# Mutating a minibinder against a histidine kinase

The target was a histidine kinase from Alphaproteobacteria, possibly a single domain of the protein.

Target sequence: MIRPEELRKISEDKEMAELRQALERQKKLEAEQKDVHQAFMNQHVHPEAKARVTLAVRRAAERGEKEIQVMRFSSAFCTDQGRAINNFEPIWPETLTGFAKEAYETWDQHLRPLGYKLRAQILDYPDGMPGDVGMILYW

Starting binder sequence: MDLSDIFFALLIASMVDSDNKEDVDDLLPDNFDEEITKIIKENAGKKSFEELYKIYKEIVKKMEEKQ

The predicted pose of the binder on its target:
């Protein structure tokens, strides 16, 4: 007959194994997030982007639509973790980094003078906190 | 075919709802491999930068394995 203290040891060993597995998964996720964040910081607006966005806008307008979502990215990539966007603060463009900042600057330089408008909004709230940001072009 | 063009194509396809993925043909350059074009169209829809980057890496890996 196995002793109760040996049974507790078995349960403790299983709990420790599960914790080690969870830690290993967390380390892998953190490495993947660092890789994606670096890609986001280094991504540039493609030279053909204006032409292709113009075609996408035309197709959307032909369907009777008045906006398109041009980008979706993690609020973690904002300098304030999405707070300004979430609170509808007019300074929200200053919180953008990487690819989103360059996309904003491209819109400001090339599309804003034509009358296109741009907004950012939080698209989801995992665990009650701001999740992904959508950048939305509208006309 | 430049690898940066593949990621750009994924970004453009993400602006198109999955119900309208035939619009992707009009939006992409004509110089893509038919197989890669199919993958990009199948992944049309509002995906995050993180999701698109994952798909891009899978496409690159597939291309390297064919060699």
């Amino acid at each position: 007959m196995i002793r109760p203290e040996e049974l507790r040891k078995i349960s403790e060993d299983k709990e420790m194994a599960e914790l080690r597995q969870a830690l290993e998964r967390q380390k892998k996720l953190e490495a993947e997030q660092k890789d994606v964040h670096q890609a986001f910081m280094n991504q540039h607006v493609h030279p053909e982007a204006k032409a292709r966005v113009t075609l996408a806008v035309r197709r959307a307008a032909e369907r009777g639509e008045k906006e398109i979502q041009v980008m979706r990215f993690s609020s973690a990539f904002c300098t304030d973790q999405g707070r300004a966007i979430n609170n509808f603060e007019p300074i929200w463009p200053e919180t953008l980094t990487g690819f989103a900042k360059e996309a904003y600057e491209t819109w400001d330089q090339h599309l804003r003078p034509l009358g296109y408008k741009l907004r950012a909004q939080i698209l989801d709230y995992p665990d009650g906190m701001p999740g992904d940001v959508g950048m939305i072009l509208y006309w | 075919m430049d690898l940066s063009d593949i990621f750009f194509a994924l970004l453009i396809a993400s602006m198109v709802d999955s119900d309208n993925k035939e619009d992707v043909d009009d939006l992409l350059p004509d110089n893509f491999d038919e197989e890669i074009t199919k993958i990009i169209k199948e992944n049309a829809g509002k995906k995050s930068f993180e999701e698109l980057y994952k798909i891009y890496k899978e496409i690159v890996k597939k291309m390297e394995e064919k060699q």

Every structure and binding outcome here was predicted by computation, and none was measured.

## Step 1: D26E

The binder's D26, in helix 2, lay against the target's R59 and formed a salt bridge with it. The D26E variant was predicted to bind about as well as the parent sequence, meaning the best design so far, and was not kept. E26 preserved the salt bridge, probably because a flexible arginine can meet a carboxylate at either length.

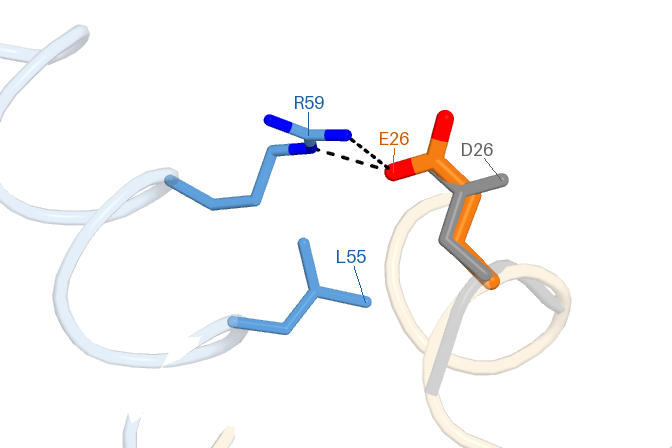
D26E beside the target's L55 and R59, with the old side chain gray, the new one orange and target residues blue. These views use one predicted model apiece and draw its polar contacts as dashes; the text counts only contacts that most of the models share.

## Step 2: D5A and K47G

D5, in the binder's helix 1, hydrogen-bonded to the target's H46, while the loop residue K47 only grazed the target's R72. Upon D5A and K47G, the complex was predicted to form less readily, and both were discarded. A5 lost the hydrogen bond, G47 remained marginal, and the binder's F8 lost contact with the target's E48. Either the missing bond or a floppier glycine loop could have been responsible.

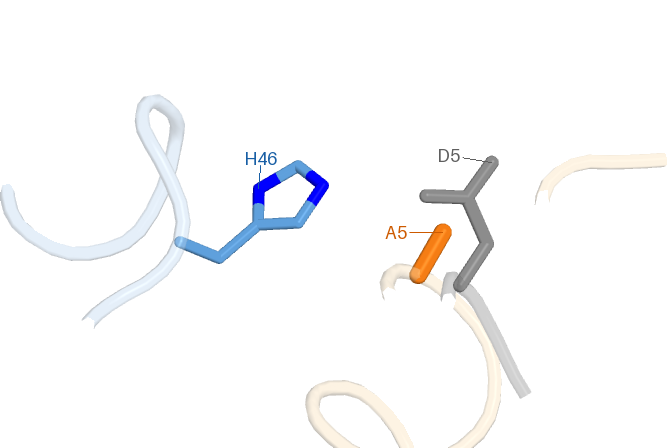
D5A near the target's H46.

## Step 3: S14T and D26A

The binder's S14, in helix 1, brushed the target's Q69, and D26 paired with the target's R59. S14T with D26A left an equally good binder in the prediction, so the parent sequence stayed. T14 lightly touched the target's Q69 and V70. A26 gave up the salt bridge, but the binder's D23 formed one with R59, which may have compensated.

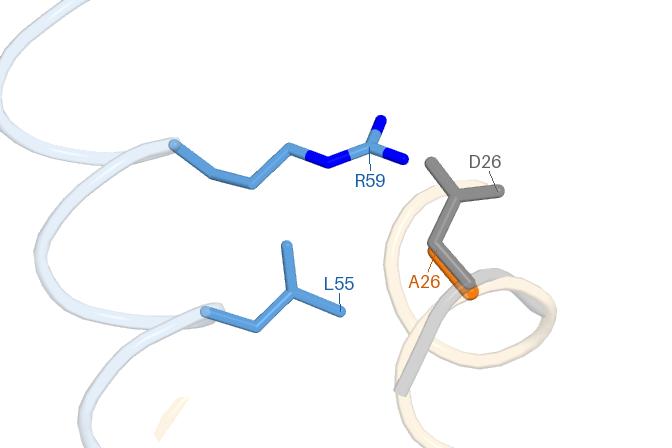
D26A with the target's L55 and R59.

## Step 4: K46D

The binder's K46, in a loop, rested against the target's Q69. The K46D variant was predicted to be a better binder and became the parent sequence. D46 hydrogen-bonded to Q69 and formed a salt bridge with the target's R72. Reversing the charge probably helped by placing an acid beside that arginine. Elsewhere, an unfavorable approach between the binder's D17 and the target's E65 disappeared.

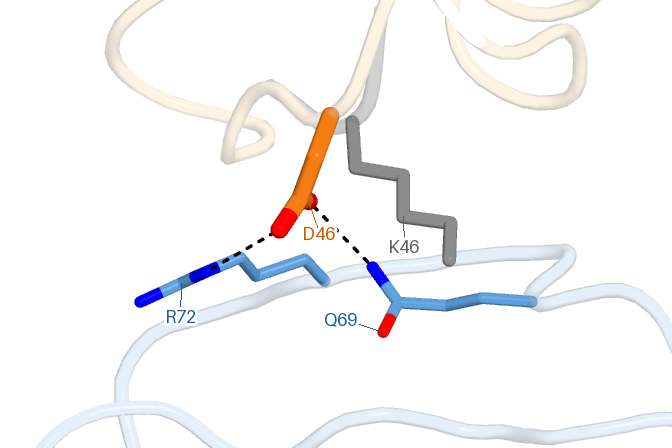
K46D with the target's Q69 and R72.

## Step 5: F7Q

F7, in the binder's helix 1, leaned on the target's Q43. With F7Q, the modelled complex formed about as readily, and the mutation was not retained. Q7 hydrogen-bonded to Q43, so a polar interaction apparently made up for the lost ring.

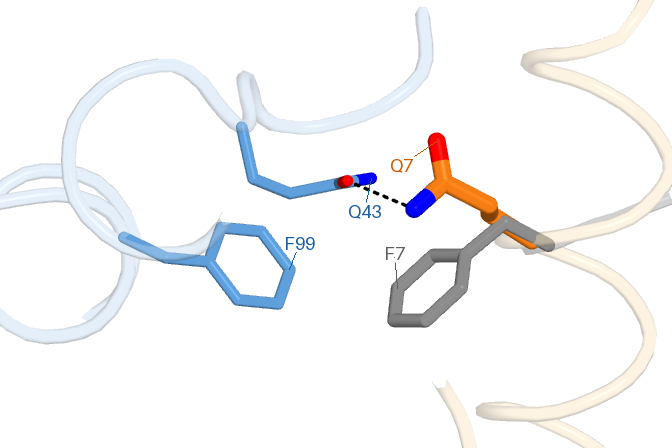
F7Q with the target's Q43 and F99.

## Step 6: S48A and Y53L

The binder's loop residue S48 touched the target's R72. Y53, in helix 4, lay across the target's D35, V36 and A39 and hydrogen-bonded to D35. S48A with Y53L left a much weaker predicted binder and was rejected. No reliable bound arrangement emerged, so there were no new contacts to interpret. Leucine lacks tyrosine's reach and hydroxyl, making Y53L a plausible cause, but S48A also removed a hydroxyl and neither was tested alone.

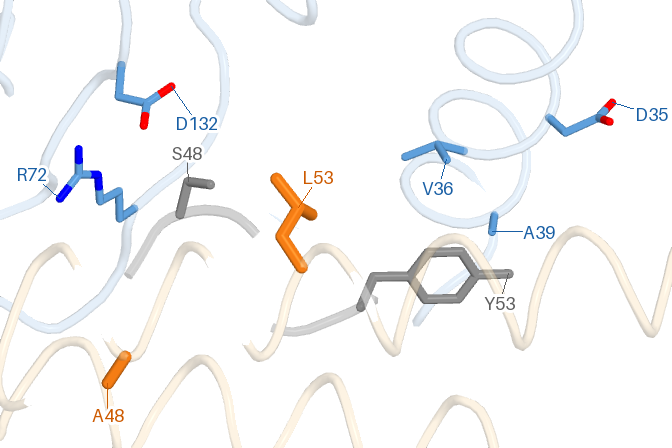
Y53L and S48A with the target's D35, V36, A39, R72 and D132.

## Step 7: F49E

F49, in the binder's helix 4, sat among the target's V36, A39, F40, Q43 and F99, and its backbone hydrogen-bonded to that of the target's R72. The F49E variant was predicted to bind far worse than the parent sequence and was dropped. E49 kept the backbone bond but lay against the target's F40, M71, F73 and F99. Burying a carboxylate among these nonpolar groups probably cost it water without supplying a charged partner.

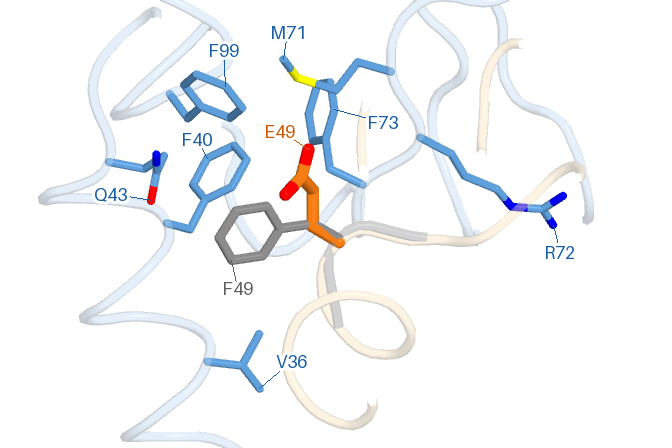
F49E among the target's V36, F40, Q43, M71, R72, F73 and F99.

## Step 8: I12N and F49E

The binder's I12, in helix 1, lay along the target's R52, while F49 occupied the hydrophobic pocket just described. Upon I12N and F49E, the complex was predicted to form far less readily, and neither was kept. The binder could not be placed with confidence. F49E alone had already brought a large predicted loss, so this step said little about asparagine at position 12.

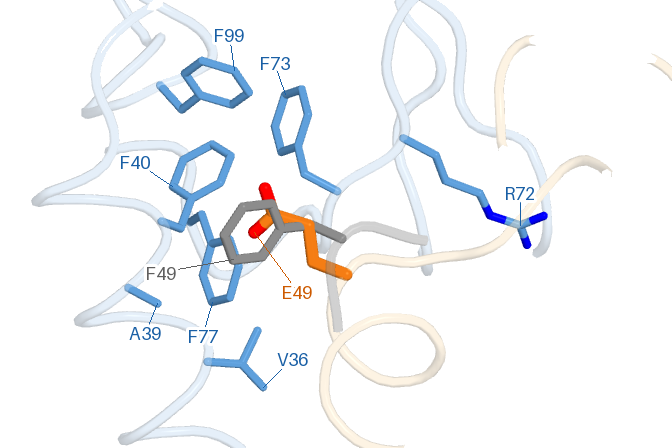
F49E with the target's V36, A39, F40, R72, F73, F77 and F99.

## Step 9: S48D

The binder's S48 sat against the target's R72. S48D left the predicted binding about the same, and the parent sequence stood. D48 still touched R72 but came close to the target's D132, so attraction to the arginine may have been offset by repulsion from the aspartate. The binder's F7 also reached the target's F99.

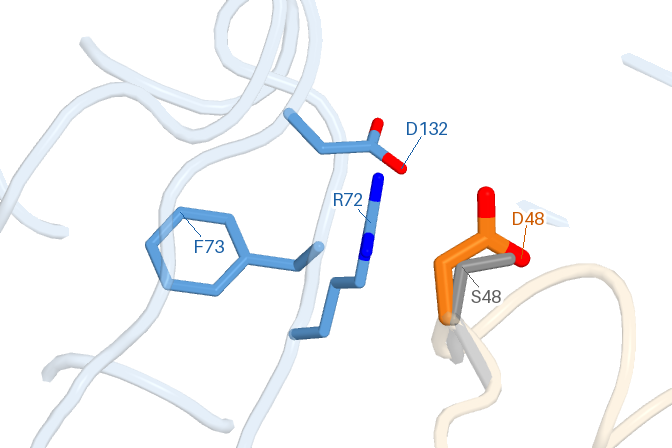
S48D with the target's R72, F73 and D132.

## Step 10: F8R and L27M

The binder's F8, in helix 1, contacted the target's H46, E48, A49 and R52, while L27, in helix 2, covered the target's L55 and A56. The variant carrying F8R and L27M was predicted to match the parent sequence and was not adopted. R8 touched only H46, and the binder's D5 lost its hydrogen bond to that histidine. M27 preserved the nonpolar contacts and added a backbone hydrogen bond to R52. Gains and losses may have cancelled, though neither mutation was isolated.

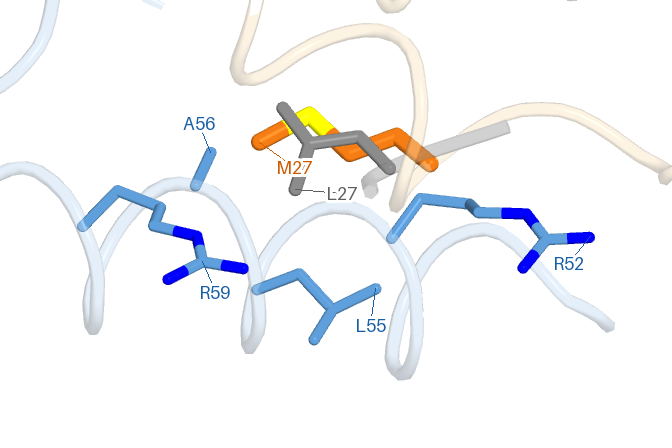
L27M with the target's R52, L55, A56 and R59.

## Step 11: I12Q and D23E

The binder's I12 rested on the target's R52, and D23, in helix 2, formed a salt bridge with the target's R63. With I12Q and D23E, the modelled complex formed less readily, and the pair was discarded. E23 kept its salt bridge, and Q12 stayed against R52 and hydrogen-bonded to it. The binder's D5 gained a salt bridge to R52 and F7 reached the target's F99, while F8 lost the target's E48. These contacts did not clearly explain the decline, although a polar residue may suit the nonpolar stem of R52 less well.

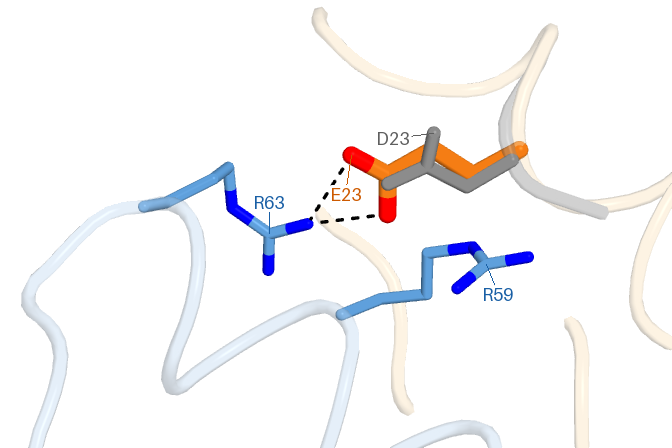
D23E with the target's R59 and R63.

## Step 12: K47E

The binder's K47 had only a faint contact with the target's R72. K47E left a weaker predicted binder and was not carried forward. E47 was equally peripheral and made no salt bridge. The binder's D46 leaned onto R72, and its D17 again approached the target's like-charged E65. That repulsion may have contributed, but the local contacts offered no clear reason.

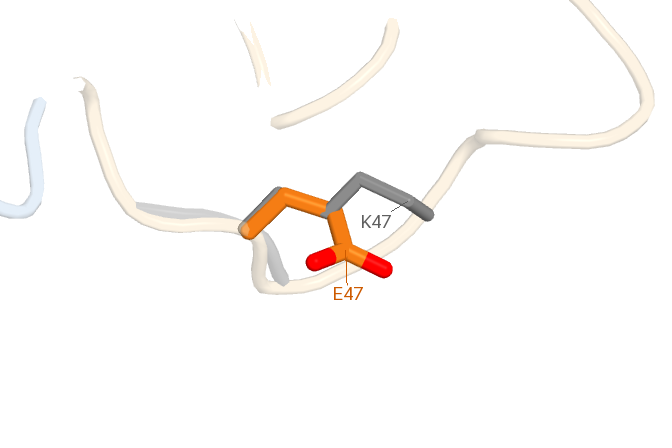
K47E, with no target residue close enough to be drawn.

## Step 13: L11W and D17P

The binder's L11, in helix 1, touched the target's F99, whereas the loop residue D17 had no consistent partner. The variant with L11W and D17P was predicted to bind better and became the parent sequence. W11 contacted the target's A49 and F99 and hydrogen-bonded to the backbone of the target's V70. P17 settled against the target's R63, and the binder's F7 reached F99. Tryptophan offers a broad surface and a ring NH donor, while proline can stiffen a loop and here removed an acid near the target's E65. Either mutation, or both, could account for the gain.

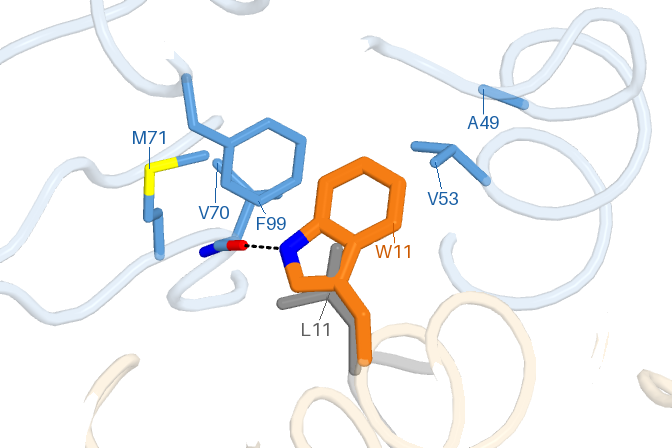
L11W with the target's A49, V53, V70, M71 and F99.

## Step 14: D23E

The binder's D23 lay against the target's R59 and paired with the target's R63. Upon D23E alone, the complex was predicted to form about as readily, so aspartate stayed. E23 kept both interactions and also lay along R63. This tolerance pointed to I12Q as the likelier problem in step 11, although the parent sequence had since changed.

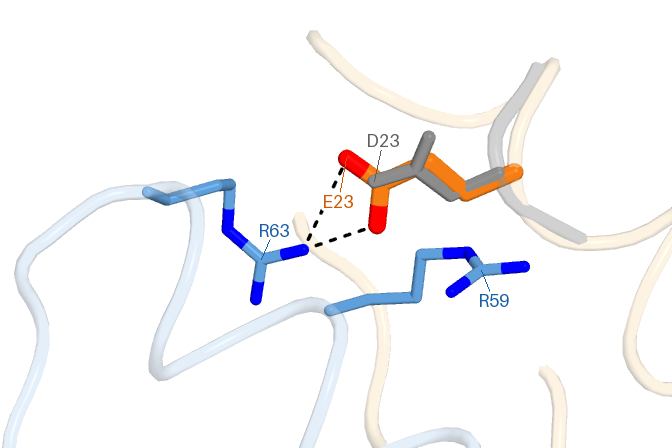
D23E with the target's R59 and R63.

## Step 15: D26E and E50A

The binder's D26 paired with the target's R59, and E50, in helix 4, touched the target's V36. D26E with E50A left an equally good predicted binder, and neither was kept. E26 held the salt bridge and A50 still met V36, suggesting that this contact did not need glutamate's charge or length.

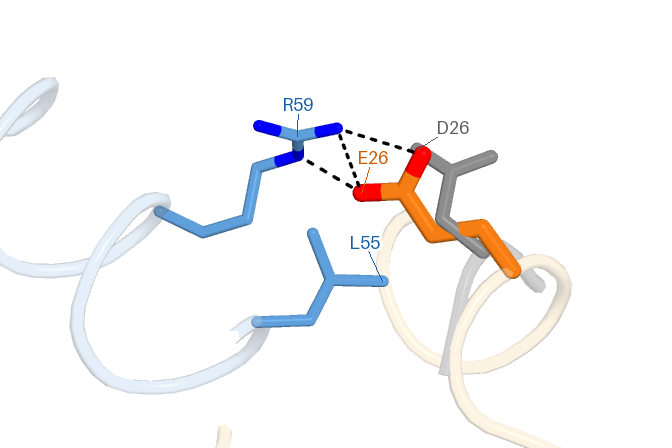
D26E with the target's L55 and R59.

## Step 16: I12L

The binder's I12 still lay along the target's R52. The I12L variant was predicted to bind as well as the parent sequence, which remained in place. L12 preserved that contact, and the binder's W11 additionally reached the target's V53. An aliphatic side chain of the same size apparently served equally well.

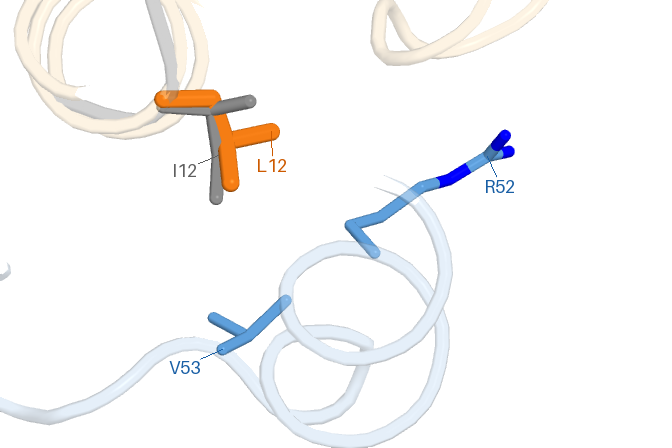
I12L with the target's R52 and V53.

## Step 17: L27W

The binder's L27 covered the target's L55 and A56. With L27W, the complex was predicted to form less readily, and leucine was retained. W27 kept those contacts and made a backbone hydrogen bond to the target's R52, as M27 had. The binder's M15 gained contact with A56, but its N20 lost the target's R63. The bulky ring may have nudged this part of the binder out of position.

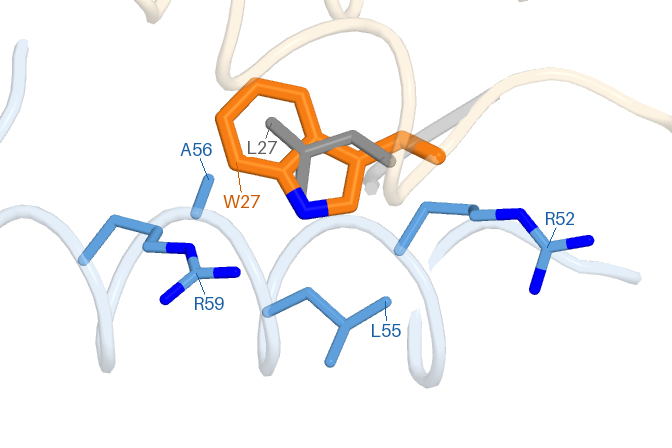
L27W with the target's R52, L55, A56 and R59.

## Step 18: D26E

The binder's D26 remained paired with the target's R59. D26E left the predicted binding essentially unchanged and was not adopted. E26 made the same contacts, again suggesting that the acid's length mattered little.

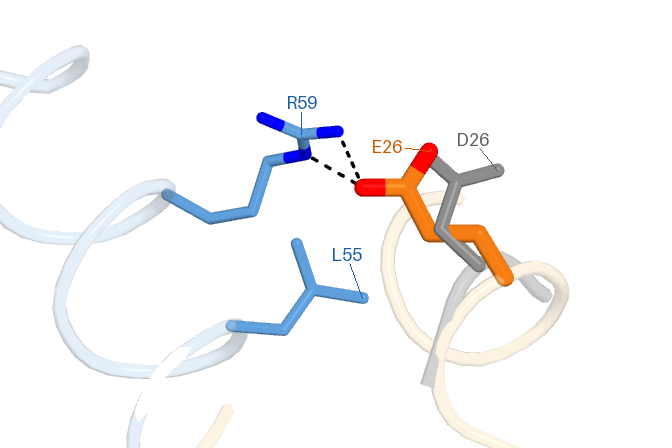
D26E with the target's L55 and R59.

## The final design and what the target favors

The best design carried K46D, L11W and D17P. It was predicted to bind better than the starting sequence, with a confidently modelled interface.

Final binder sequence: MDLSDIFFALWIASMVPSDNKEDVDDLLPDNFDEEITKIIKENAGDKSFEELYKIYKEIVKKMEEKQ

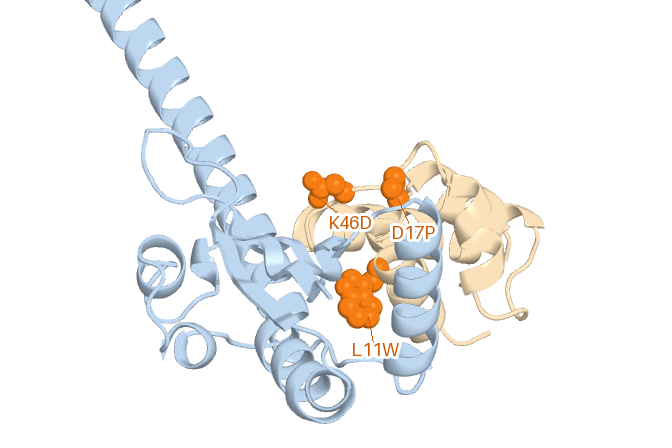
The final complex, with the target pale blue, the binder pale orange and the side chains that differ from the start as orange spheres.

The predictions favor a hydrophobic core bordered by well-placed polar groups. The clearest anchor was the binder's F49, whose ring filled the pocket around the target's V36, F40 and F99, where glutamate was very costly. Nearby, the binder's Y53 and K57 engaged the target's D35. Y53 appears worth preserving, though it was only changed together with S48, and K57 was never varied.

In the binder's helix 1, the predictions favor tryptophan at 11, paired with proline at loop position 17, and isoleucine or leucine at 12 against the target's R52. At binder position 27, leucine suited the target's L55 and A56, and methionine was tolerated alongside F8R.

Among charges, the predictions favor aspartate at binder position 46, facing the target's Q69 and R72. Either acid served at binder positions 23 and 26, opposite the target's R63 and R59, and positions 7 and 50 also tolerated change. An added acid was not helpful everywhere, however: it gained nothing at 48, near the target's D132, and weakened predicted binding at 47. Above all, the predictions argue against burying a charge at 49. They also disfavor tryptophan at 27 and, more tentatively, a polar residue at 12, the loss of the binder's K47, or removal of D5's hydrogen bond to the target's H46.